Side-chain replacements in a minibinder against a Rhodobacterales hydratase

The target is a hydratase from Rhodobacterales.

Target sequence: MTLNLSSRWTPTHAEFAEFARISGDDNPIHLDDGIYAIGGFPRPVAHGTLIYARLWAMLREERPMARPELHMLVFPNPCYAGEEVRLEVTQEEEGAPVFLRAIRAIDDSELLIGELEVQ

Starting binder sequence: NNFTVILITSGGKVLILNGTANELLEMIKEYKKMFRAIVKSGEATPDEKKTARQFIKLLNYAERTLKRHQ

Here is the predicted structure of the unmutated complex.
Amino acid sequence: MTLNLSSRWTPTHAEFAEFARISGDDNPIHLDDGIYAIGGFPRPVAHGTLIYARLWAMLREERPMARPELHMLVFPNPCYAGEEVRLEVTQEEEGAPVFLRAIRAIDDSELLIGELEVQ
Amino acid sequence: NNFTVILITSGGKVLILNGTANELLEMIKEYKKMFRAIVKSGEATPDEKKTARQFIKLLNYAERTLKRHQ
């Protein structure tokens, strides 16, 4: 059986703040509008793990018993609040790797590229 | 552009790499060399060899992804 899951998400500053609180990762690059020089980003960026968590939730909704075995995640571009993201989870056949993508909708920039082996 | 790469094995071992695509490809080459040596070692445990094989697979996934993204 194949997977071809898609969803859209417009991240918010409130989500970044909530995730920082829950995860314990309160690095200012995720929270502070005024930190131009820190991290090199003009605005707060999403935690990579927040983006991953949303993609994983899509997979778990379809496969409630799924457990990850191997994770490869690449974060090519920053994810900013207010900019719509396409979330995609695909698998060509059972037993094949599960592919994760998070894509900025306006310009097709990749924000997360992932390849998982899942039980 | 700087990329972050995160690799996690089934046993929860983590490797995090940061750099340009070219820097990462060089690091991947060196890490694969190290893990291949572990797989061949007469002194590595079965669990260490399993972890090394898993990292090699993950590094191959990352290498393909970085080359396509360039």

None of these binders has been made or assayed, so every structure and every effect on binding is a computed prediction.

1. What does V5M/I8W do to the starting binder, whose first strand touches target V74 through V5 and target H71 through I8? Predicted affinity falls, and the starting design remains the parent, the sequence on which the next mutant is built. M5 and W8 keep the same partners, while binder F3 gains contact with target V74 and binder T65 with target M72. The larger side chains may fit less comfortably, but neither replacement can be blamed individually.

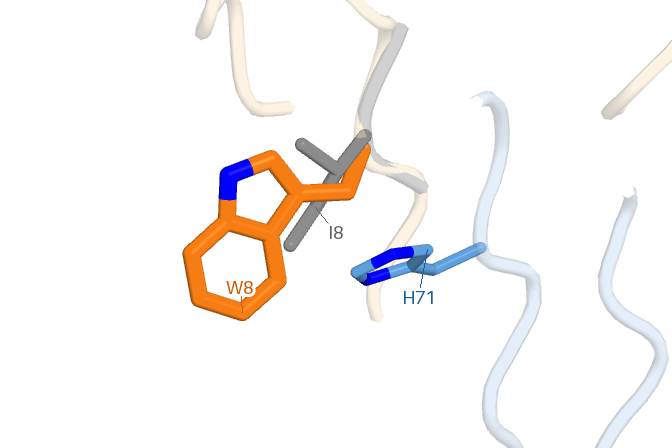
Binder replacement I8W beside target H71, with the old side chain in gray, the new one in orange and the target in blue. The close-ups each come from a single predicted structure, whose polar contacts are dashed; the discussion ignores those that don't recur across predictions.

2. In a binder loop, S10 rests against target E69 and shares a backbone hydrogen bond with it; how does S10A fare? Predicted affinity is essentially unchanged, and the parent keeps its serine. A10 preserves both the bond and the contact, which suggests that the serine hydroxyl adds little here.

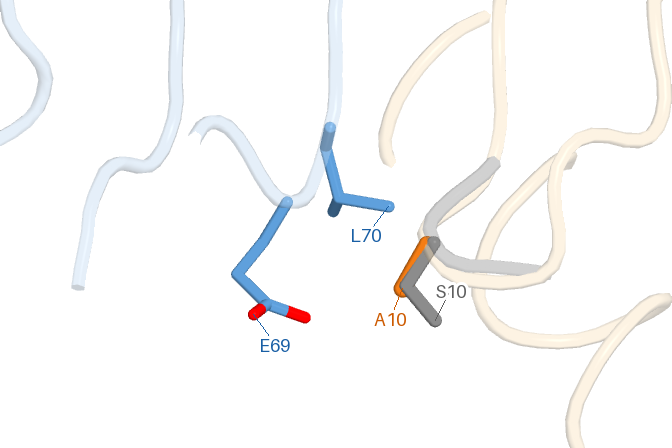
Binder replacement S10A, shown with target E69 and L70.

3. What follows from F3I, near the start of the binder's first strand, where the phenylalanine lies against target P76? Predicted affinity rises, and this mutant becomes the parent. I3 touches the same proline. With the partner unchanged, a possible explanation is that the more compact side chain fits beside it more easily than an aromatic ring does.

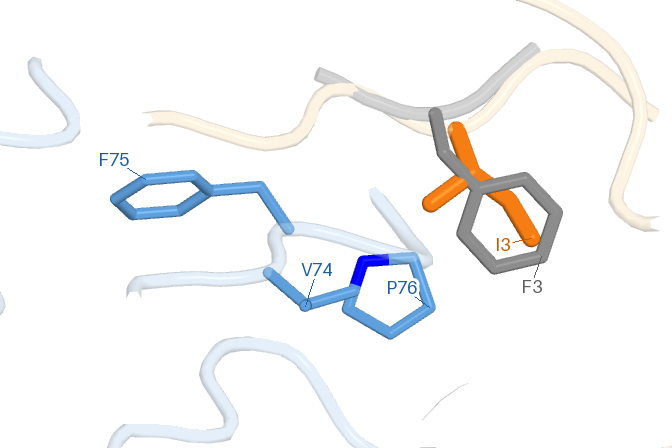
Binder replacement F3I, with target V74, F75 and P76.

4. How does the binder respond to S10T/A62L, which alters both its loop contact with target E69 and a contact from its second helix to target M72? The pair is expected to hurt and is dropped. T10 keeps the serine's interactions and adds a hydrogen bond to target E69, while L62 still meets target M72. Crowding by the leucine could outweigh the new bond, although this mutant does not separate the replacements.

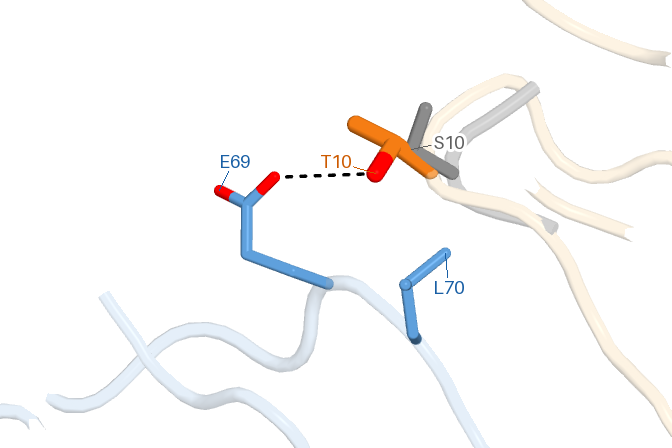
Target E69 and L70 around binder replacement S10T.

5. What if A62V alone enlarges the binder alanine that touches target M72? Predicted affinity falls, so A62 stays. The valine reaches the same methionine and gains no other partner. Space may be tight here, and valine, which branches close to the backbone, is also generally less suited to a helix than alanine.

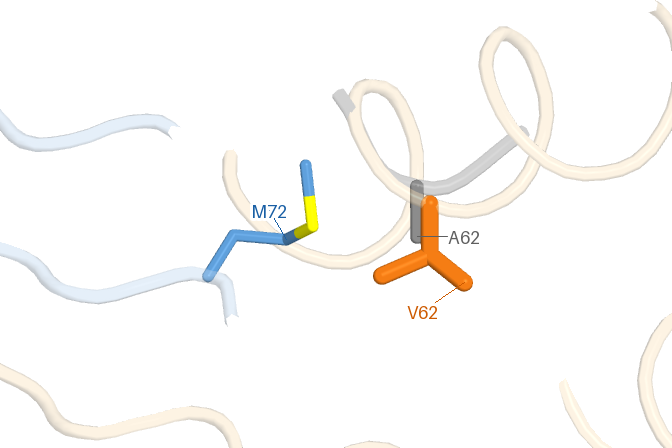
Binder replacement A62V next to target M72.

6. Does I3L, a change of shape at the same size, matter to the binder's contact with target P76? This replacement is expected to hurt, and the parent retains I3. L3 still touches the proline, so the contacts alone do not explain the result. Leucine, like the original phenylalanine, branches farther from the backbone than isoleucine, and bulk at that distance may fit poorly.

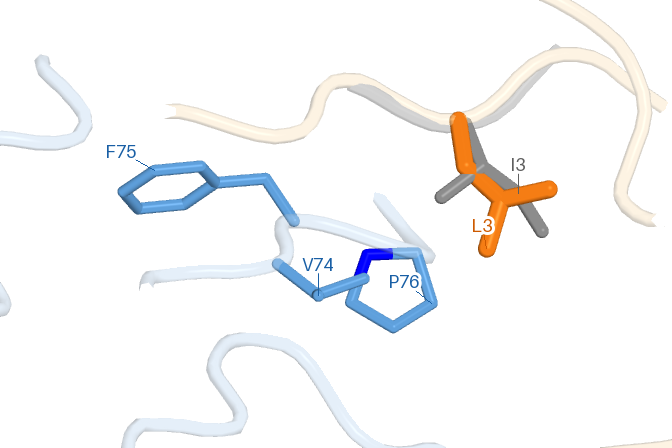
Binder replacement I3L alongside target V74, F75 and P76.

7. On the binder's second helix, Y61 lies against target M72 and E115 and hydrogen-bonds to target E117; what comes of Y61K? Predicted affinity rises, and K61 joins I3 in the parent. The lysine touches all of these residues and forms salt bridges with E115 and E117. It probably suits the site because its hydrocarbon stem can cover the methionine while its positive tip reaches the acidic side chains.

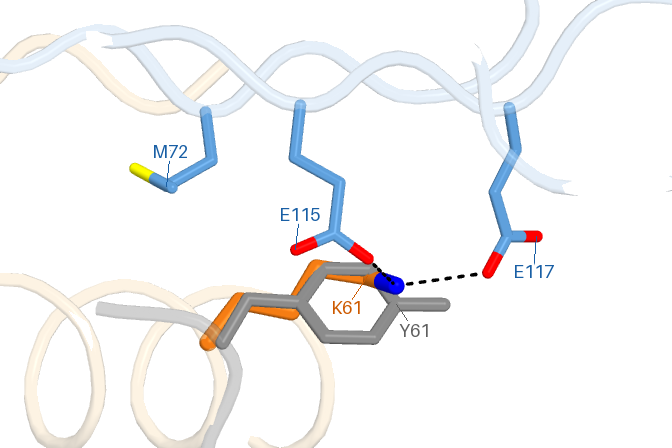
Binder replacement Y61K among target M72, E115 and E117.

8. What is the effect of I8S, where the binder's isoleucine both leans on target H71 and bonds to its backbone? Predicted affinity falls sharply, and I8 is retained. S8 keeps the backbone hydrogen bond but loses the side-chain contact. Pairing the strands is evidently only part of the job, and a small polar residue probably leaves too much of the histidine uncovered.

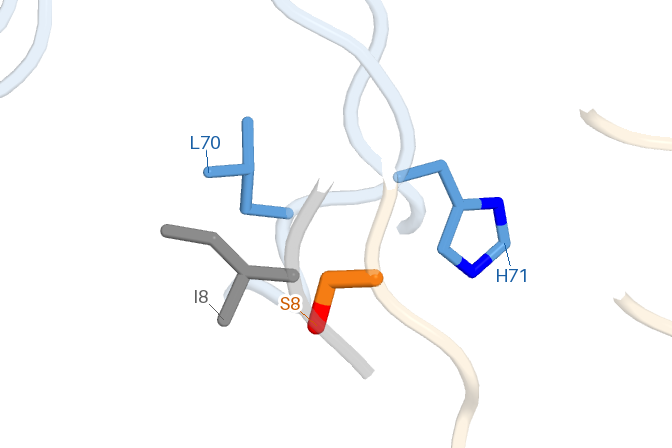
Binder replacement I8S, shown with target L70 and H71.

9. Binder T4 touches target F75 and pairs with its backbone; how does T4I compare? It is expected to hurt considerably and is not kept. I4 holds the same contacts, but binder I6 loses target F75, and binder S10 trades its backbone bond and close contact with target E69 for a different hydrogen bond. Binder I8 gains contact with target L70 and further hydrogen bonding to target H71. The larger, nonpolar residue seems to disturb how the whole strand sits.

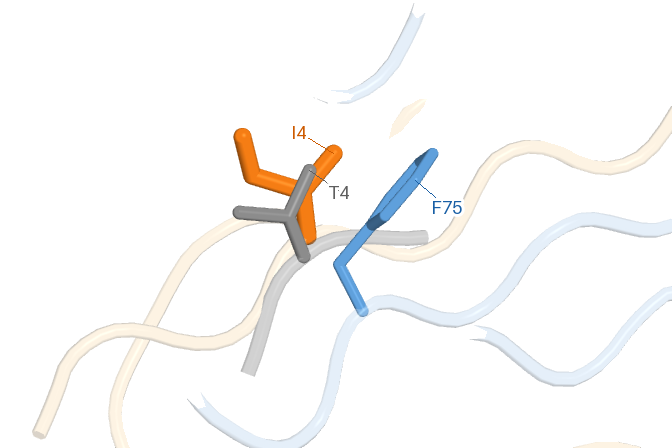
Binder replacement T4I beside target F75.

10. What happens when I3A trims the binder side chain that meets target P76 to a methyl group? Predicted affinity holds about level, and the parent stays as it is. A3 only grazes target F75 and P76. Since alanine matches isoleucine while leucine and phenylalanine trail it, avoiding an awkward shape may matter more here than making extensive contact.

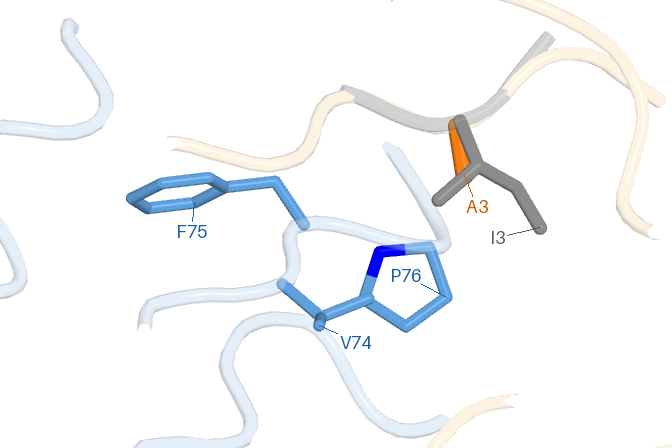
Target V74, F75 and P76 around binder replacement I3A.

11. Binder A62 touches target M72, and binder H69 touches target P76 and E110, with a hydrogen bond to the latter; what does A62M/H69N do? Predicted affinity falls steeply, and both replacements are discarded. M62 hardly reaches target M72, and N69 only brushes target E110 and I113. Binder T4 also loses its side-chain contact with target F75, as does binder T65 with target V74. The helix may sit less snugly, through either replacement or both.

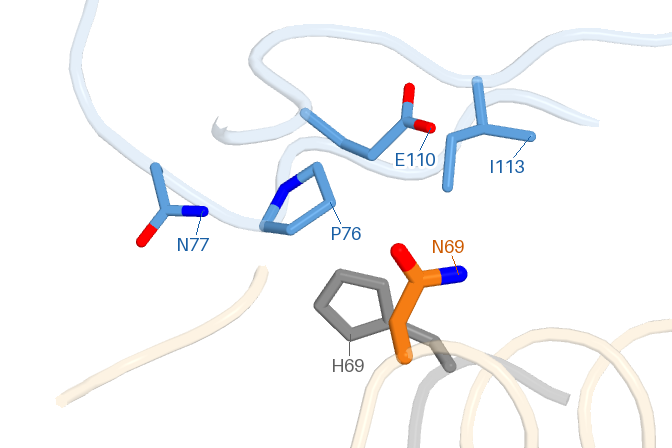
Binder replacement H69N, with target P76, N77, E110 and I113.

12. How does T9I fare, at a binder strand position that makes only glancing contact with target E69 and L70? It is expected to hurt a great deal, so T9 stays. I9 merely skims target H71. Side-chain contacts vanish between binder T4 and I6 and target F75, and between binder I8 and target H71. In exchange, I8 gains contact with target L70 and further hydrogen bonding to H71, and binder R68 forms a salt bridge with target E110. A residue with little contact of its own may still set the position of its strand.

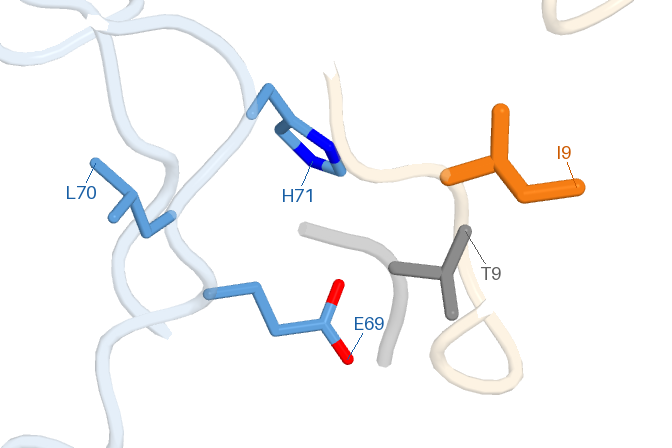
Binder replacement T9I near target E69, L70 and H71.

13. What does T65A change, given that this binder helix threonine sits against target V74 and I113? Predicted affinity scarcely moves, and the parent keeps T65. A65 gives up those partners and touches target M72 instead. The new contact, or alanine's preference for helices, may make up for what is lost.

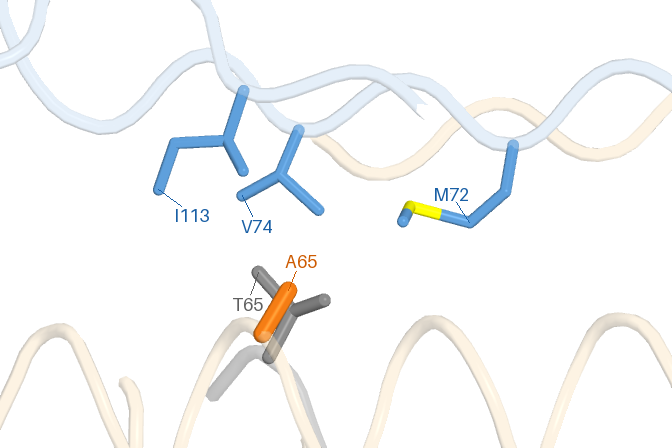
Binder replacement T65A among target M72, V74 and I113.

14. With binder I8 lying against target H71 and binder T9 just reaching target E69 and L70, what results from I8L/T9R? There is a large fall in predicted affinity, and the parent is unchanged. L8 keeps the backbone bond to H71 but rests against L70, while R9 makes only faint contact with E69. Binder I6 loses target F75, and binder S10 loses both its backbone bond and its contact with target E69. The strand again appears to shift, though the cause cannot be assigned to either replacement.

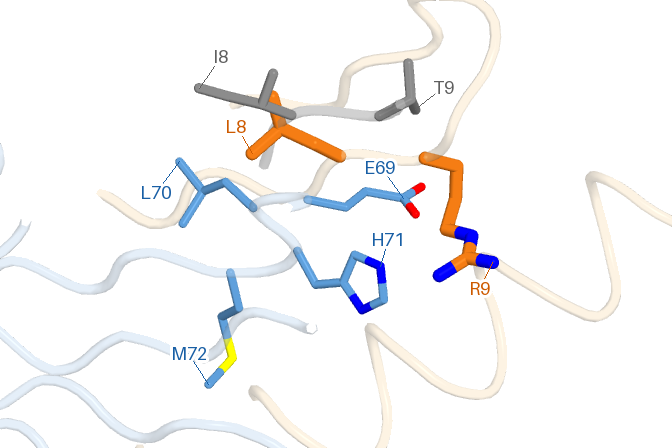
Binder replacements I8L/T9R, with target E69, L70, H71 and M72.

15. What about K61F, at the binder lysine that covers target M72 and forms salt bridges with target E115 and E117? Predicted affinity falls markedly, so K61 remains. F61 still touches M72 and E115, but the salt bridges are gone. Elsewhere, binder T65 gains target M72 and binder T4 loses its side-chain contact with target F75. Both aromatic residues tried here trail lysine, which points to charge pairing as its likely advantage.

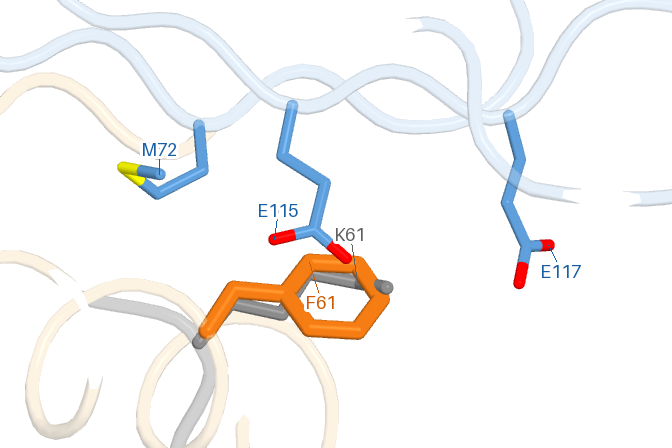
Target M72, E115 and E117 around binder replacement K61F.

16. Binder I6 pairs with the backbone of target L73 and touches target F75; how does I6N turn out? It is expected to hurt badly and is set aside. N6 keeps the backbone bond but loses F75. Binder I8 and S10 rearrange their contacts as they do in the T4I mutant, and binder Q54 parts from target L70. A polar amide is probably a poor substitute for a hydrophobic side chain against the aromatic ring.

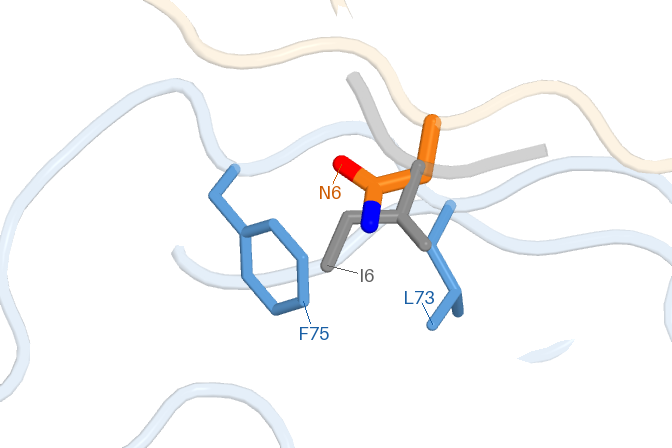
Binder replacement I6N, shown with target L73 and F75.

17. What follows from L7Y/K61E, when both binder residues touch target M72 and the lysine also pairs with target E115 and E117? Predicted affinity falls far below that of the parent, which stays in place. The mutant cannot be placed reliably on the target, so its contacts are unknown. Repulsion between E61 and the target glutamates is plausible, as is crowding by Y7, but their effects cannot be separated.

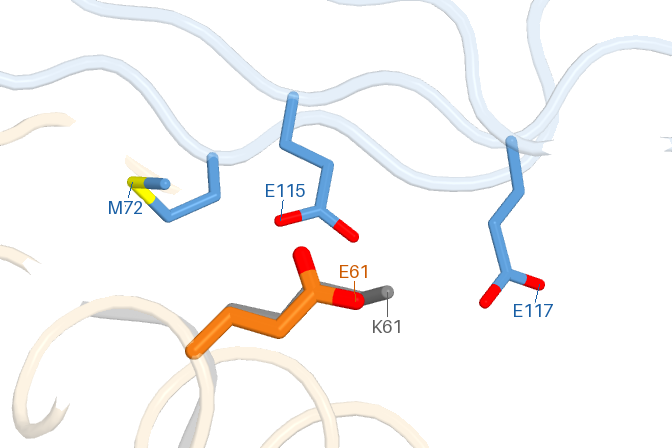
Binder replacement K61E, with the mutant laid onto the parent's pose beside target M72, E115 and E117.

18. Binder I16, on the second strand, has no lasting contact with the target, whereas binder H69 touches target P76 and hydrogen-bonds to target E110; what does I16T/H69F do? The pair is expected to help, and both replacements are carried forward. T16 likewise has no consistent target partner. F69 lies against target P76 and I113 and leaves E110, which forms a salt bridge with binder R68. A nonpolar ring on a nonpolar patch is a reasonable explanation, but an indirect contribution from T16 cannot be excluded.

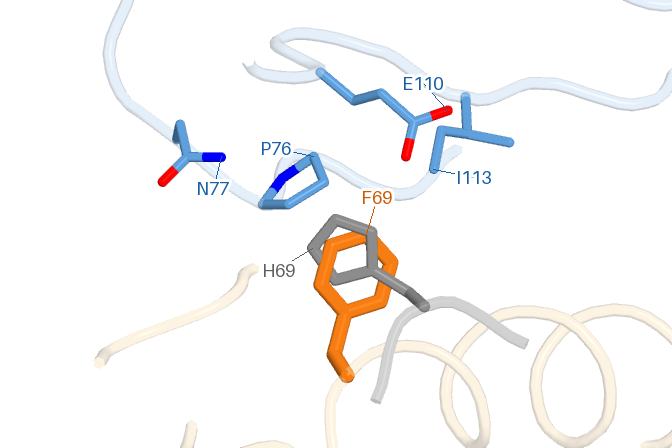
Binder replacement H69F, with target P76, N77, E110 and I113.

The best design of the series carries F3I/I16T/Y61K/H69F. Its predicted affinity is far above that of the starting binder, and its interface is modelled with confidence.

Final binder sequence: NNITVILITSGGKVLTLNGTANELLEMIKEYKKMFRAIVKSGEATPDEKKTARQFIKLLNKAERTLKRFQ

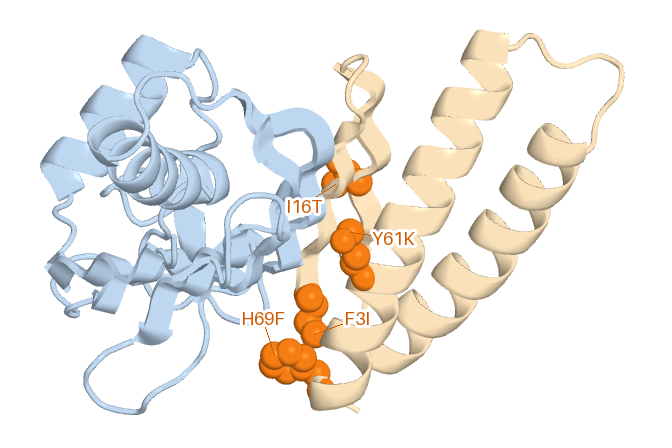
The whole final complex, with the target in pale blue, the binder in pale orange and the side chains that differ from the start as orange spheres.

Against this target, the predictions favor a binder that pairs a strand with the target's own and lays a helix alongside. Binder positions 4, 6, 8 and 10 make backbone hydrogen bonds to target F75, L73, H71 and E69, respectively. Hydrophobic side chains accompany that pairing: binder I6 covers target F75, I8 covers H71, V5 meets V74 and L7 meets M72. Threonine is preferred to isoleucine at binder positions 4 and 9, apparently because it keeps the strand seated. Position 3 accepts isoleucine or alanine, and position 10 serine or alanine.

On the helix, the predictions favor positive charge facing the target's glutamates. Binder K61 bridges target E115 and E117, accompanied by binder K57 at E117, R64 at E115 and R68 at E110. Binder L58 and a small residue at position 62 sit against target M72, while position 65 takes threonine or alanine. Phenylalanine at binder position 69, over target P76 and I113, is favored at least in combination with T16.

The predictions argue against small polar residues at binder positions 6 and 8, leucine or phenylalanine at 3, side chains larger than alanine at 62, and loss of the positive charge at 61. They also favor leaving the seating of the strand undisturbed, since a replacement can keep its own contacts and still cost its neighbors theirs.